The target is a NifB/NifX family molybdenum-iron cluster-binding protein from Heimdallarchaeum, and the binder is a minibinder of 65 residues.

Target sequence: MKIGIPIDERSEDAPISSRFGRALYYLIYDLETKKYEYHENPSAMARGGAGVKASEFLASQGVKAVIAPRVGPNAEQVLRTSNITIYKGQIEPWKNLIEKLEKNKIKTV

Starting binder sequence: SMDEILDKFDEKLKKMYKEKAPLKEYLKAFKKFRKKYPQLRKFLKSIAEFYIEAAFGEENVYLLN

Co-folded model of the target and the binder:
């Protein structure tokens, strides 16, 4: 099961980005293998629809859940249509949020 | 905190979106929060943009300053 997390830094301590659709990168974490990758967000500089484009990108990568502080209504619709669960995360290091997710301590939206 | 302020703004605009509030209400709320929290302007703008885009189309996001 792959988890998508918006970040603006390529580091293990990177806090999640306050912006889902315009984050500089997505961290894609595989819960089964414990492996993760940094992906540049192709939609960070989009004129419009950044959240929709980001949601489509994450779906194309096989992501099944996202952790984000806020998600817009159009992005939410794409994520839900793609069967991607949305977790509300506070701004903190992404590794802390993965640990909380594994302990069932993050609420869904 | 910054997160709490942004969450309050998001909740306010989400309610406007669900109630199909007119565009002027989104702009009024944005201007009020921007005036009170000028250091958060970029983040407030991002939140307002995705509600205005969803409700009225992307051409209206240029009214945010």
């Amino acid at each position: 099961m792959k988890i998508g997390i918006p970040i603006d830094e390529r580091s293990e301590d990177a806090p999640i980005s306050s912006r889902f659709g315009r984050a500089l990168y997505y961290l894609i974490y595989d819960l089964e293998t414990k492996k993760y990758e940094y992906h540049e967000n192709p939609s960070a500089m989009a004129r419009g629809g950044a959240g929709v484009k980001a949601s489509e990108f994450l779906a194309s990568q096989g992501v099944k859940a996202v952790i984000a502080p806020r998600v817009g209504p159009n992005a939410e619709q794409v994520l839900r249509t793609s069967n991607i669960t949305i977790y509300k995360g506070q701004i903190e290091p992404w590794k802390n949020l993965i640990e909380k997710l594994e302990k069932n301590k993050i609420k869904t939206v | 905190s910054m997160d709490e302020i942004l969450d309050k703004f998001d909740e306010k605009l989400k309610k406007m979106y669900k109630e199909k509030a007119p565009l002027k209400e989104y702009l009024k709320a944005f201007k009020k929060f921007r005036k009170k929290y000028p250091q958060l302007r970029k983040f407030l703008k991002s939140i307002a943009e995705f509600y205005i885009e969803a409700a009225f189309g992307e051409e209206n996001v240029y009214l945010l300053n």

Every structure and every verdict on binding here comes from a structure prediction model; nothing has been tested in an assay.

The first mutant carries the edit E53L. In the starting design, which is the first parent, the binder's Glu53 sits on helix 3 and its side chain hydrogen-bonds to the backbone of the target's Gly49. Leucine is similar in length but has neither charge nor hydrogen-bonding groups. The edit is predicted to be highly damaging, and the parent stays. The model finds no arrangement it trusts for this mutant, so there are no new contacts to read. A likely reason is that leucine cannot replace the hydrogen bond to Gly49.

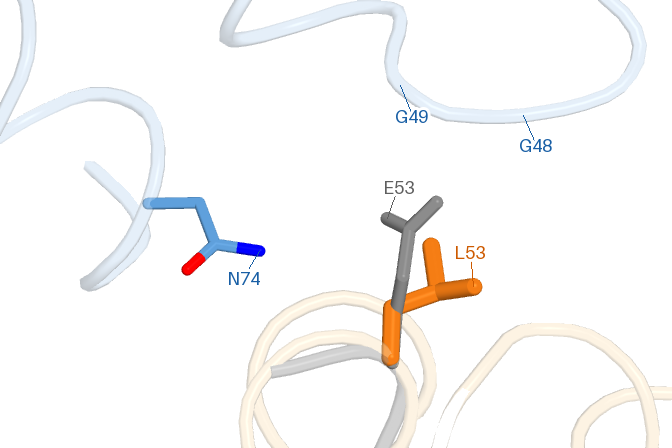
E53L, with the old side chain in gray, the new one in orange and the target's Gly48, Gly49 and Asn74 in blue, the mutant laid onto the parent's pose. Only one of the repeated predictions is pictured each time, with dashes for its possible hydrogen bonds; the discussion ignores those that don't recur across predictions.

Next comes D7S, on helix 1. The parent's Asp7 forms salt bridges with two basic target residues, Arg70 and Lys88. Serine is smaller and still polar, but uncharged. Predicted affinity decreases sharply, and the parent is kept. Once again the model offers no reliable placement for the new side chain. The probable cause is the lost negative charge, which leaves Arg70 and Lys88 without their partner.

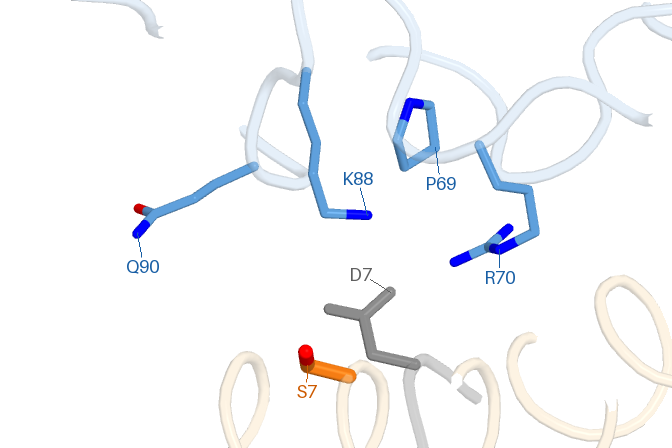
D7S beside the target's Pro69, Arg70, Lys88 and Gln90.

The third mutant has Y62L, on helix 4. The binder's Tyr62 only brushes the target's Arg47, at the edge of the interface. Leucine removes the aromatic ring and the hydroxyl. The edit is predicted to be tolerated, with affinity about level with the parent's, so the parent does not change. Leu62 touches Arg47 just as lightly, while the binder's Glu58 now rests against the target's Gly48. A side chain with so little contact probably has little to lose.

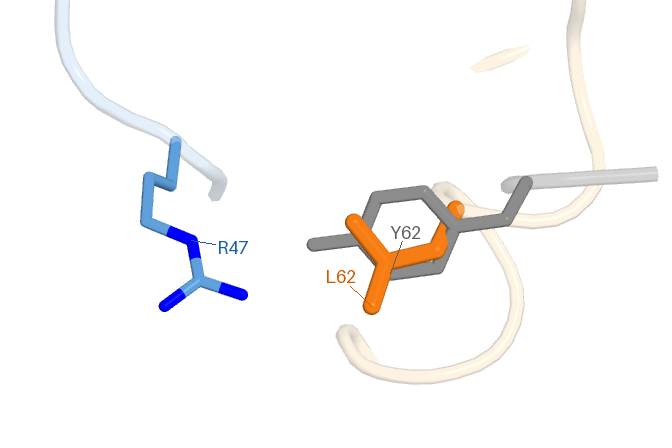
Y62L near the target's Arg47.

With A54F, the edit returns to helix 3. The parent's Ala54 is a small residue lying against the target's Pro73, and phenylalanine puts a large aromatic ring in its place. The mutant is predicted to bind far worse, and the parent remains. No dependable interface is modelled, so the contacts cannot show what goes wrong. Size is the simplest explanation: there may be no room for a ring where a methyl group fits.

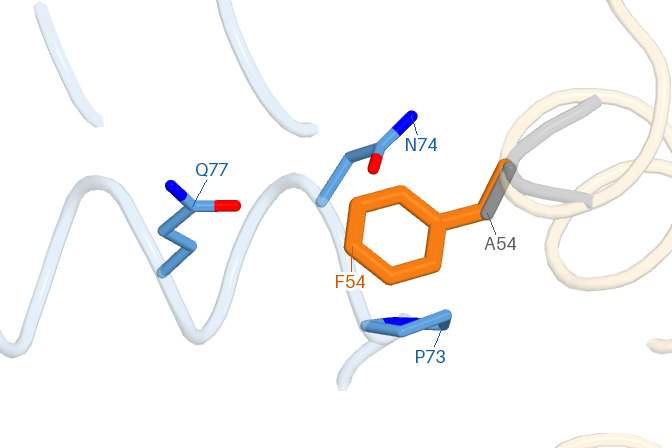
A54F beside the target's Pro73, Asn74 and Gln77, the mutant laid onto the parent's pose.

F50Y also falls on helix 3. The binder's Phe50 lies against the target's Val71, Gly72 and Pro73, and tyrosine keeps the ring while adding a hydroxyl. Predicted affinity is essentially unchanged, so the parent holds its place. Tyr50 keeps its contact with Gly72 and gains a hydrogen bond to the backbone of the target's Gly21, but no longer rests on Val71 or Pro73. The gain and the losses may roughly cancel.

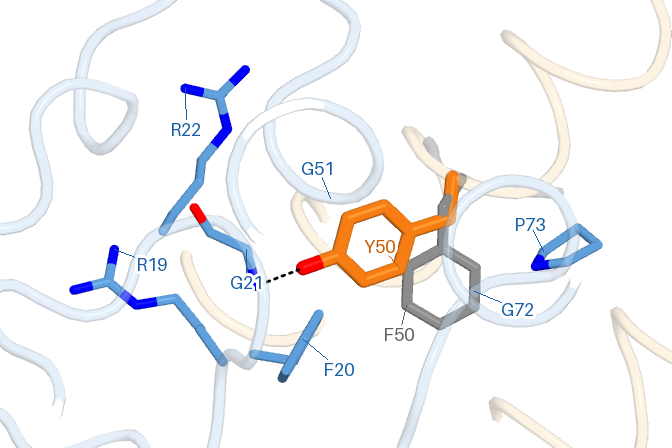
F50Y with the target's Arg19, Phe20, Gly21, Arg22, Gly51, Gly72 and Pro73.

S46D changes another helix 3 position. The parent's Ser46 lies against the target's Arg19, and aspartate brings a negative charge to the same spot. Predicted affinity increases, and this mutant becomes the new parent. Asp46 keeps the contact with Arg19 and adds a salt bridge to it. Opposite charges meeting is the natural explanation.

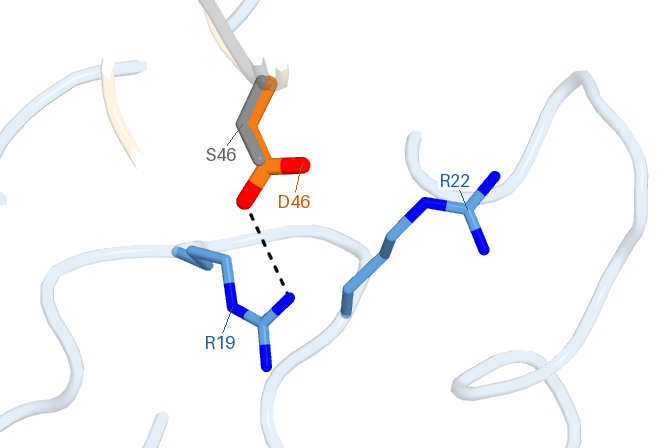
S46D facing the target's Arg19 and Arg22.

The following mutant tests the same position with D46A. In the new parent, Asp46 both touches the target's Arg19 and forms a salt bridge with it; alanine is small and uncharged. The mutant is predicted to bind worse, so Asp46 stays. Ala46 still lies against Arg19, but the salt bridge is gone. Taken with the previous mutant, this suggests that the charge, more than the contact alone, is what helps here.

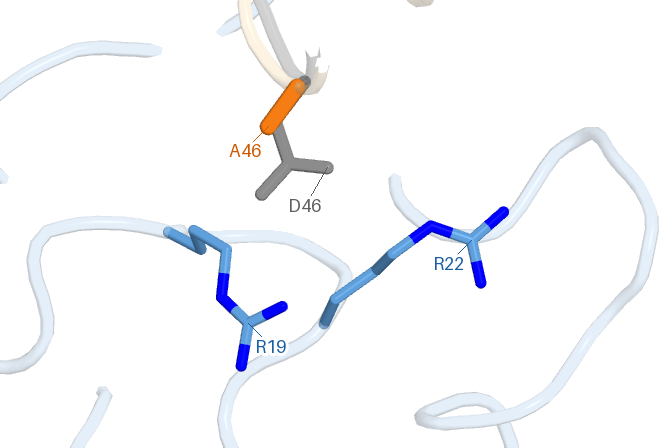
D46A facing the target's Arg19 and Arg22.

A54G revisits Ala54, which rests on the target's Pro73, and this time makes the residue smaller by removing its methyl group. The edit is predicted to be tolerated, neither helping nor hurting noticeably, and the parent is unchanged. Gly54 grazes Pro73 and Asn74. Along with the failure of phenylalanine, this fits a position that accepts small residues but not a bulky one.

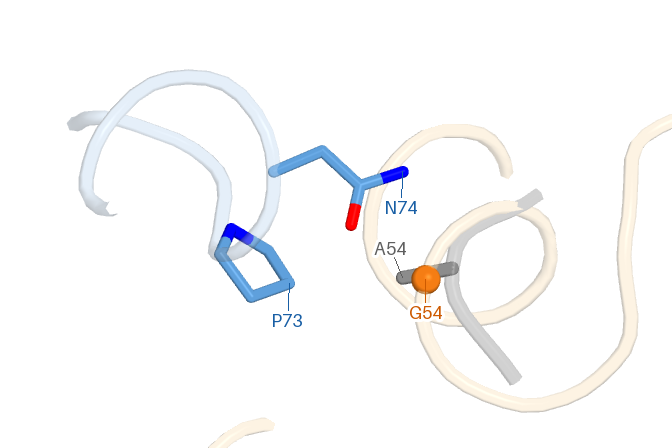
A54G beside the target's Pro73 and Asn74.

D7V goes back to helix 1, where the binder's Asp7 holds its salt bridges with the target's Arg70 and Lys88. Valine is uncharged and hydrophobic. The edit is predicted to destabilize the complex severely, and the parent is retained. No trustworthy pose emerges. Polar serine and greasy valine both fail here, and what they share is the missing negative charge.

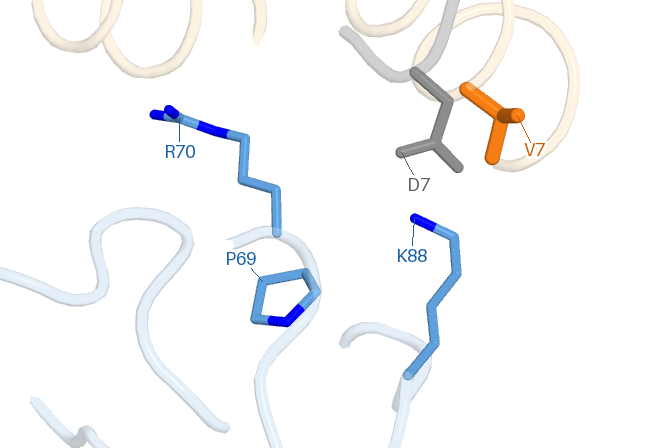
D7V with the target's Pro69, Arg70 and Lys88.

K42E reverses a charge on helix 3. The parent's Lys42 sits close to the target's Arg19, two positive charges near each other, and glutamate puts a negative one there instead. The edit is predicted to be advantageous, and the mutant, now S46D/K42E, becomes the parent. Glu42 itself only skims Arg19. Elsewhere, Asp46 gains a salt bridge with the target's Arg22, while the binder's Ile47 loses its contact with Arg70. Relief from the clash of like charges is a plausible source of the gain.

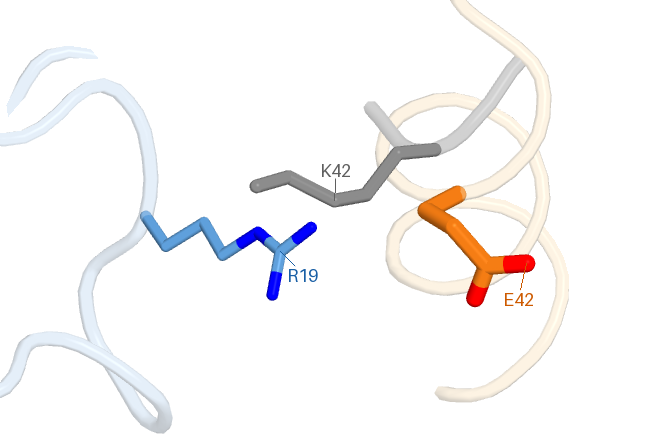
K42E near the target's Arg19.

D10E lengthens an acidic side chain on helix 1 without changing its charge. The parent's Asp10 lies against the target's Arg70. The mutant is predicted to bind far worse, and the parent stands. Yet Glu10 keeps its contact with Arg70 and even forms a salt bridge with it, and Ile47 and Glu58 pick up contacts with Arg70 and Gly48. Against that, the binder's Asp3 loses its salt bridge with Arg70 and its contact with Ile91, and Phe43 comes away from Arg19. The extra length may disturb Asp3's place at Arg70, though the contacts do not fully account for so large a drop.

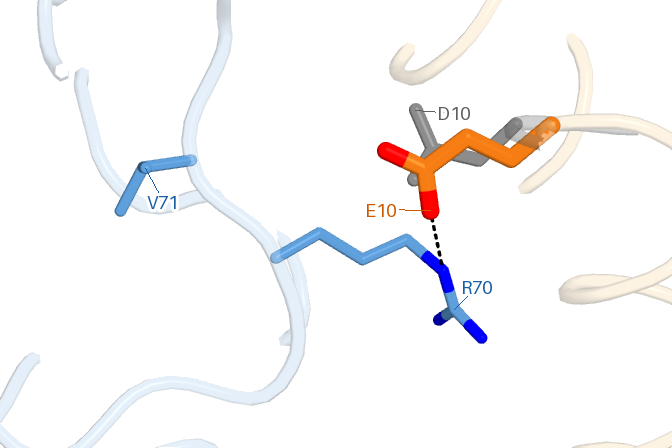
D10E beside the target's Arg70 and Val71.

F43E replaces an aromatic residue on helix 3 with an acidic one. The parent's Phe43 rests against the target's Ser18 and Arg19. The edit is predicted to stabilize the complex, and S46D/K42E/F43E becomes the parent. Glu43 makes only slight contact with Ser18. Asp3 gains a hydrogen bond to the backbone of Ile91 and Ile47 touches Arg70 again, but Asp46 loses its salt bridges with both Arg19 and Arg22. Added negative charge near these arginines could help at a distance, but the contacts alone do not settle the matter.

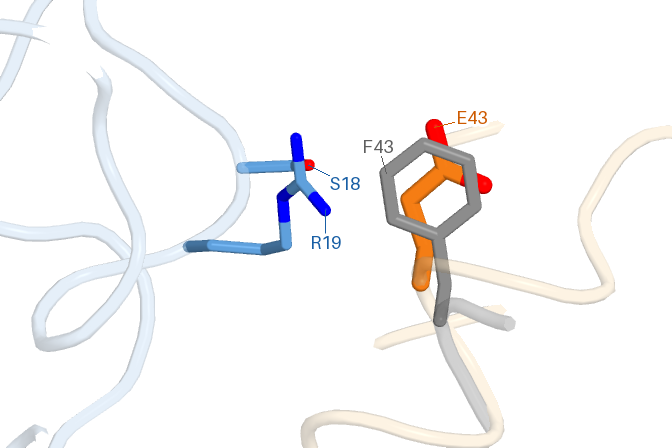
F43E near the target's Ser18 and Arg19.

D3Q alters helix 1. The binder's Asp3 has a salt bridge with the target's Arg70, a hydrogen bond to the backbone of Ile91 and a contact with Ile91's side of the site. Glutamine is longer and polar but uncharged. Predicted affinity decreases, and the parent is kept. Gln3 is far from idle: it hydrogen-bonds to Gln90 and to the backbones of Gly89 and Ile91, and it lies against Gln90 and Ile91. Phe50 also reaches Arg70. What is missing is the salt bridge, which these extra hydrogen bonds seem not to repay.

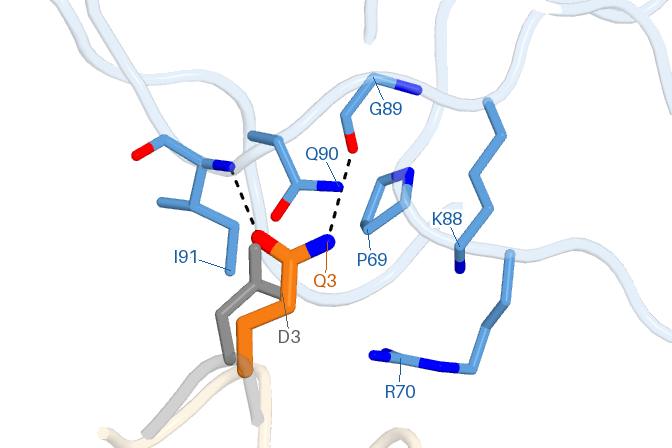
D3Q with the target's Pro69, Arg70, Lys88, Gly89, Gln90 and Ile91.

Y17V trims a large aromatic residue at helix 1 down to a small aliphatic one. The parent's Tyr17 lies against the target's Pro73. The mutant is predicted to bind much worse, so the parent remains. Val17 has no lasting contact with the target, and Phe50 loses its hold on Val71. Valine is probably too small to cover Pro73 as the tyrosine ring does.

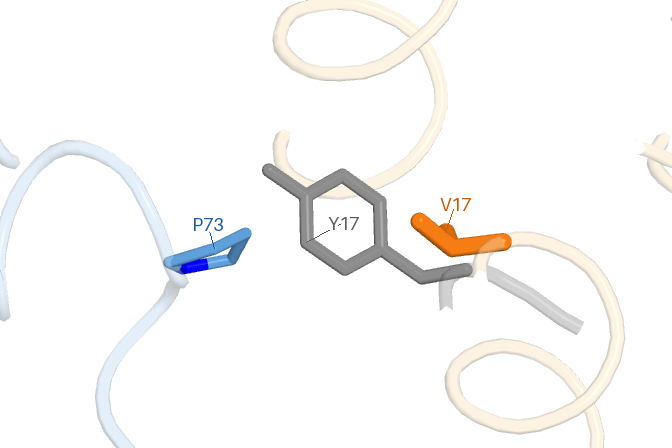
Y17V beside the target's Pro73.

E53Q returns to Glu53, which in the present parent touches the target's Gly48 and hydrogen-bonds to the backbone of Gly49. Glutamine is almost the same size and can still hydrogen-bond, but has no charge. The edit is predicted to be severely damaging, and the parent does not change. Gln53 merely skims the two glycines, without the hydrogen bond. Asp46 regains its salt bridge with Arg19, but Glu49 loses one with Arg22 and Phe50 leaves Val71. The result suggests that the acid itself matters, not just its shape.

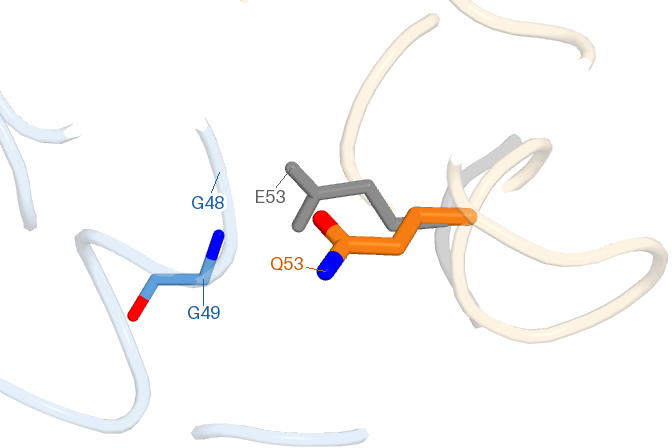
E53Q beside the target's Gly48 and Gly49.

E53A cuts the same side chain back to a methyl group, giving up its contact with Gly48 and its hydrogen bond to Gly49. The mutant is predicted to bind worse, though the fall is smaller than with glutamine, and the parent stays. Ala53 only grazes the target's Asn74. Asp46 forms a salt bridge with Arg22, and Glu58 hydrogen-bonds to the backbone of Gly49, which may soften the loss.

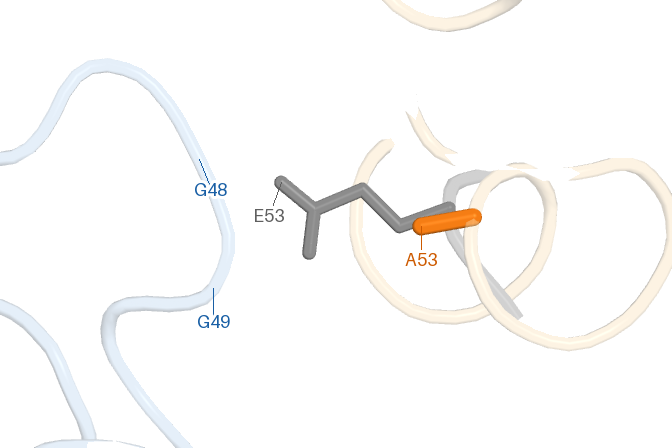
E53A beside the target's Gly48 and Gly49.

M2K sits near the start of helix 1, where the parent's Met2 lightly touches the target's Ser18 and Ile91. Lysine swaps a hydrophobic side chain for a positively charged one. Predicted affinity stays about the same, and the parent is retained. Lys2 still grazes Ser18 but not Ile91. With so little contact before or after, a neutral result is unsurprising.

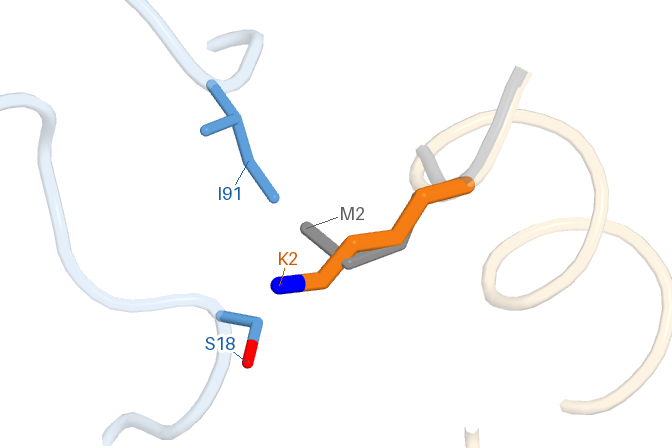
M2K near the target's Ser18 and Ile91.

E42D shortens the acid at position 42, which skims the target's Arg19, while keeping its charge. The mutant is predicted to bind about as well as the parent, which keeps its place. Asp42 touches Arg19 just as faintly. Either acid seems to serve, as expected if charge matters more than reach.

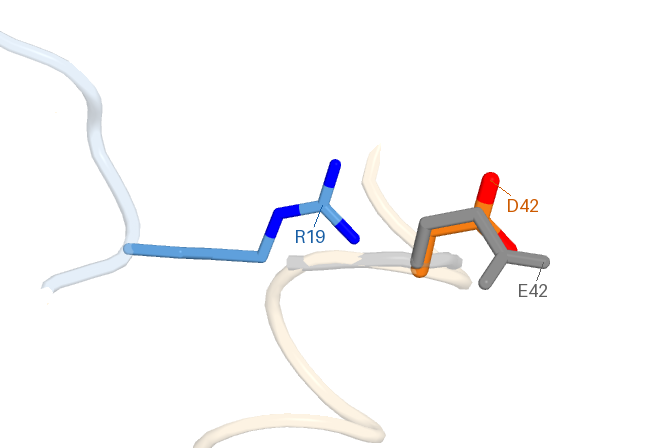
E42D near the target's Arg19.

E53K reverses the charge of Glu53, the residue that touches Gly48 and hydrogen-bonds to the backbone of Gly49. The edit is predicted to be highly damaging, and the parent survives. The model gives no pose firm enough to interpret. Lysine loses the acid, as the other replacements do, and adds a positive charge to a region that already holds the target's Arg22 and Arg47.

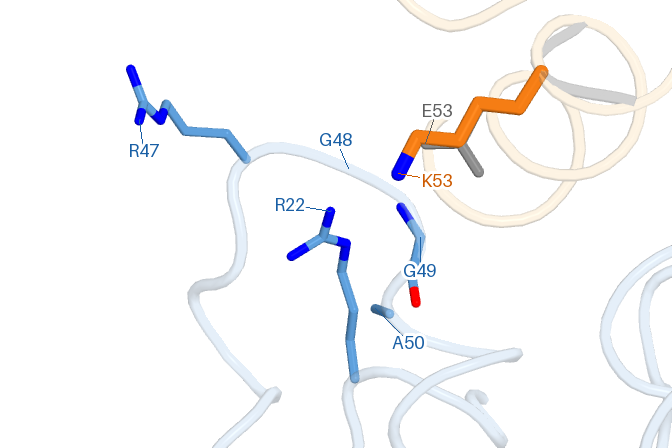
E53K with the target's Arg22, Arg47, Gly48, Gly49 and Ala50, the mutant laid onto the parent's pose.

The best design is therefore S46D/K42E/F43E, predicted to bind far better than the starting design.

Final binder sequence: SMDEILDKFDEKLKKMYKEKAPLKEYLKAFKKFRKKYPQLREELKDIAEFYIEAAFGEENVYLLN

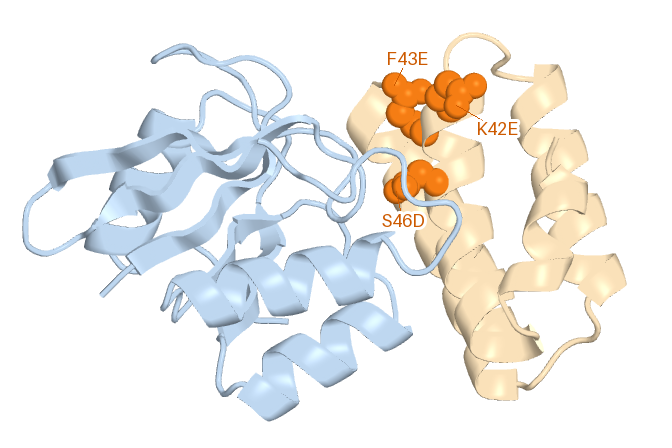
The whole final complex, with the target in pale blue, the binder in pale orange and the side chains changed from the start, Glu42, Glu43 and Asp46, as orange spheres.

The predictions favor a binder that answers this target's basic surface with well-placed acids. On helix 1, Asp7 should keep its negative charge for Arg70 and Lys88, and Asp3 does better as an acid at Arg70 than as glutamine. Asp10 should stay short, since even glutamate is predicted to be costly there. On helix 3, acids at 42, 43 and 46 are favored near Arg19. The case is firmest at 46, where adding the charge helps and removing it hurts; at 43, the reason for the gain remains uncertain.

Glu53 belongs beside Gly48 and Gly49: leucine, glutamine, alanine and lysine are all predicted to be worse. Around Pro73, the binder wants a large aromatic residue at 17 rather than valine, an aromatic ring at 50, where phenylalanine and tyrosine do equally well, and a small residue at 54. Leu6, Ile47, Glu49 and Tyr51 also touch the target in the final model, but no edit tests them directly. Positions 2 and 62, at the rim, appear to matter little. The main things to avoid are a positive charge facing the arginines, the loss of an acid that already has a basic partner, and bulk against Pro73 at position 54.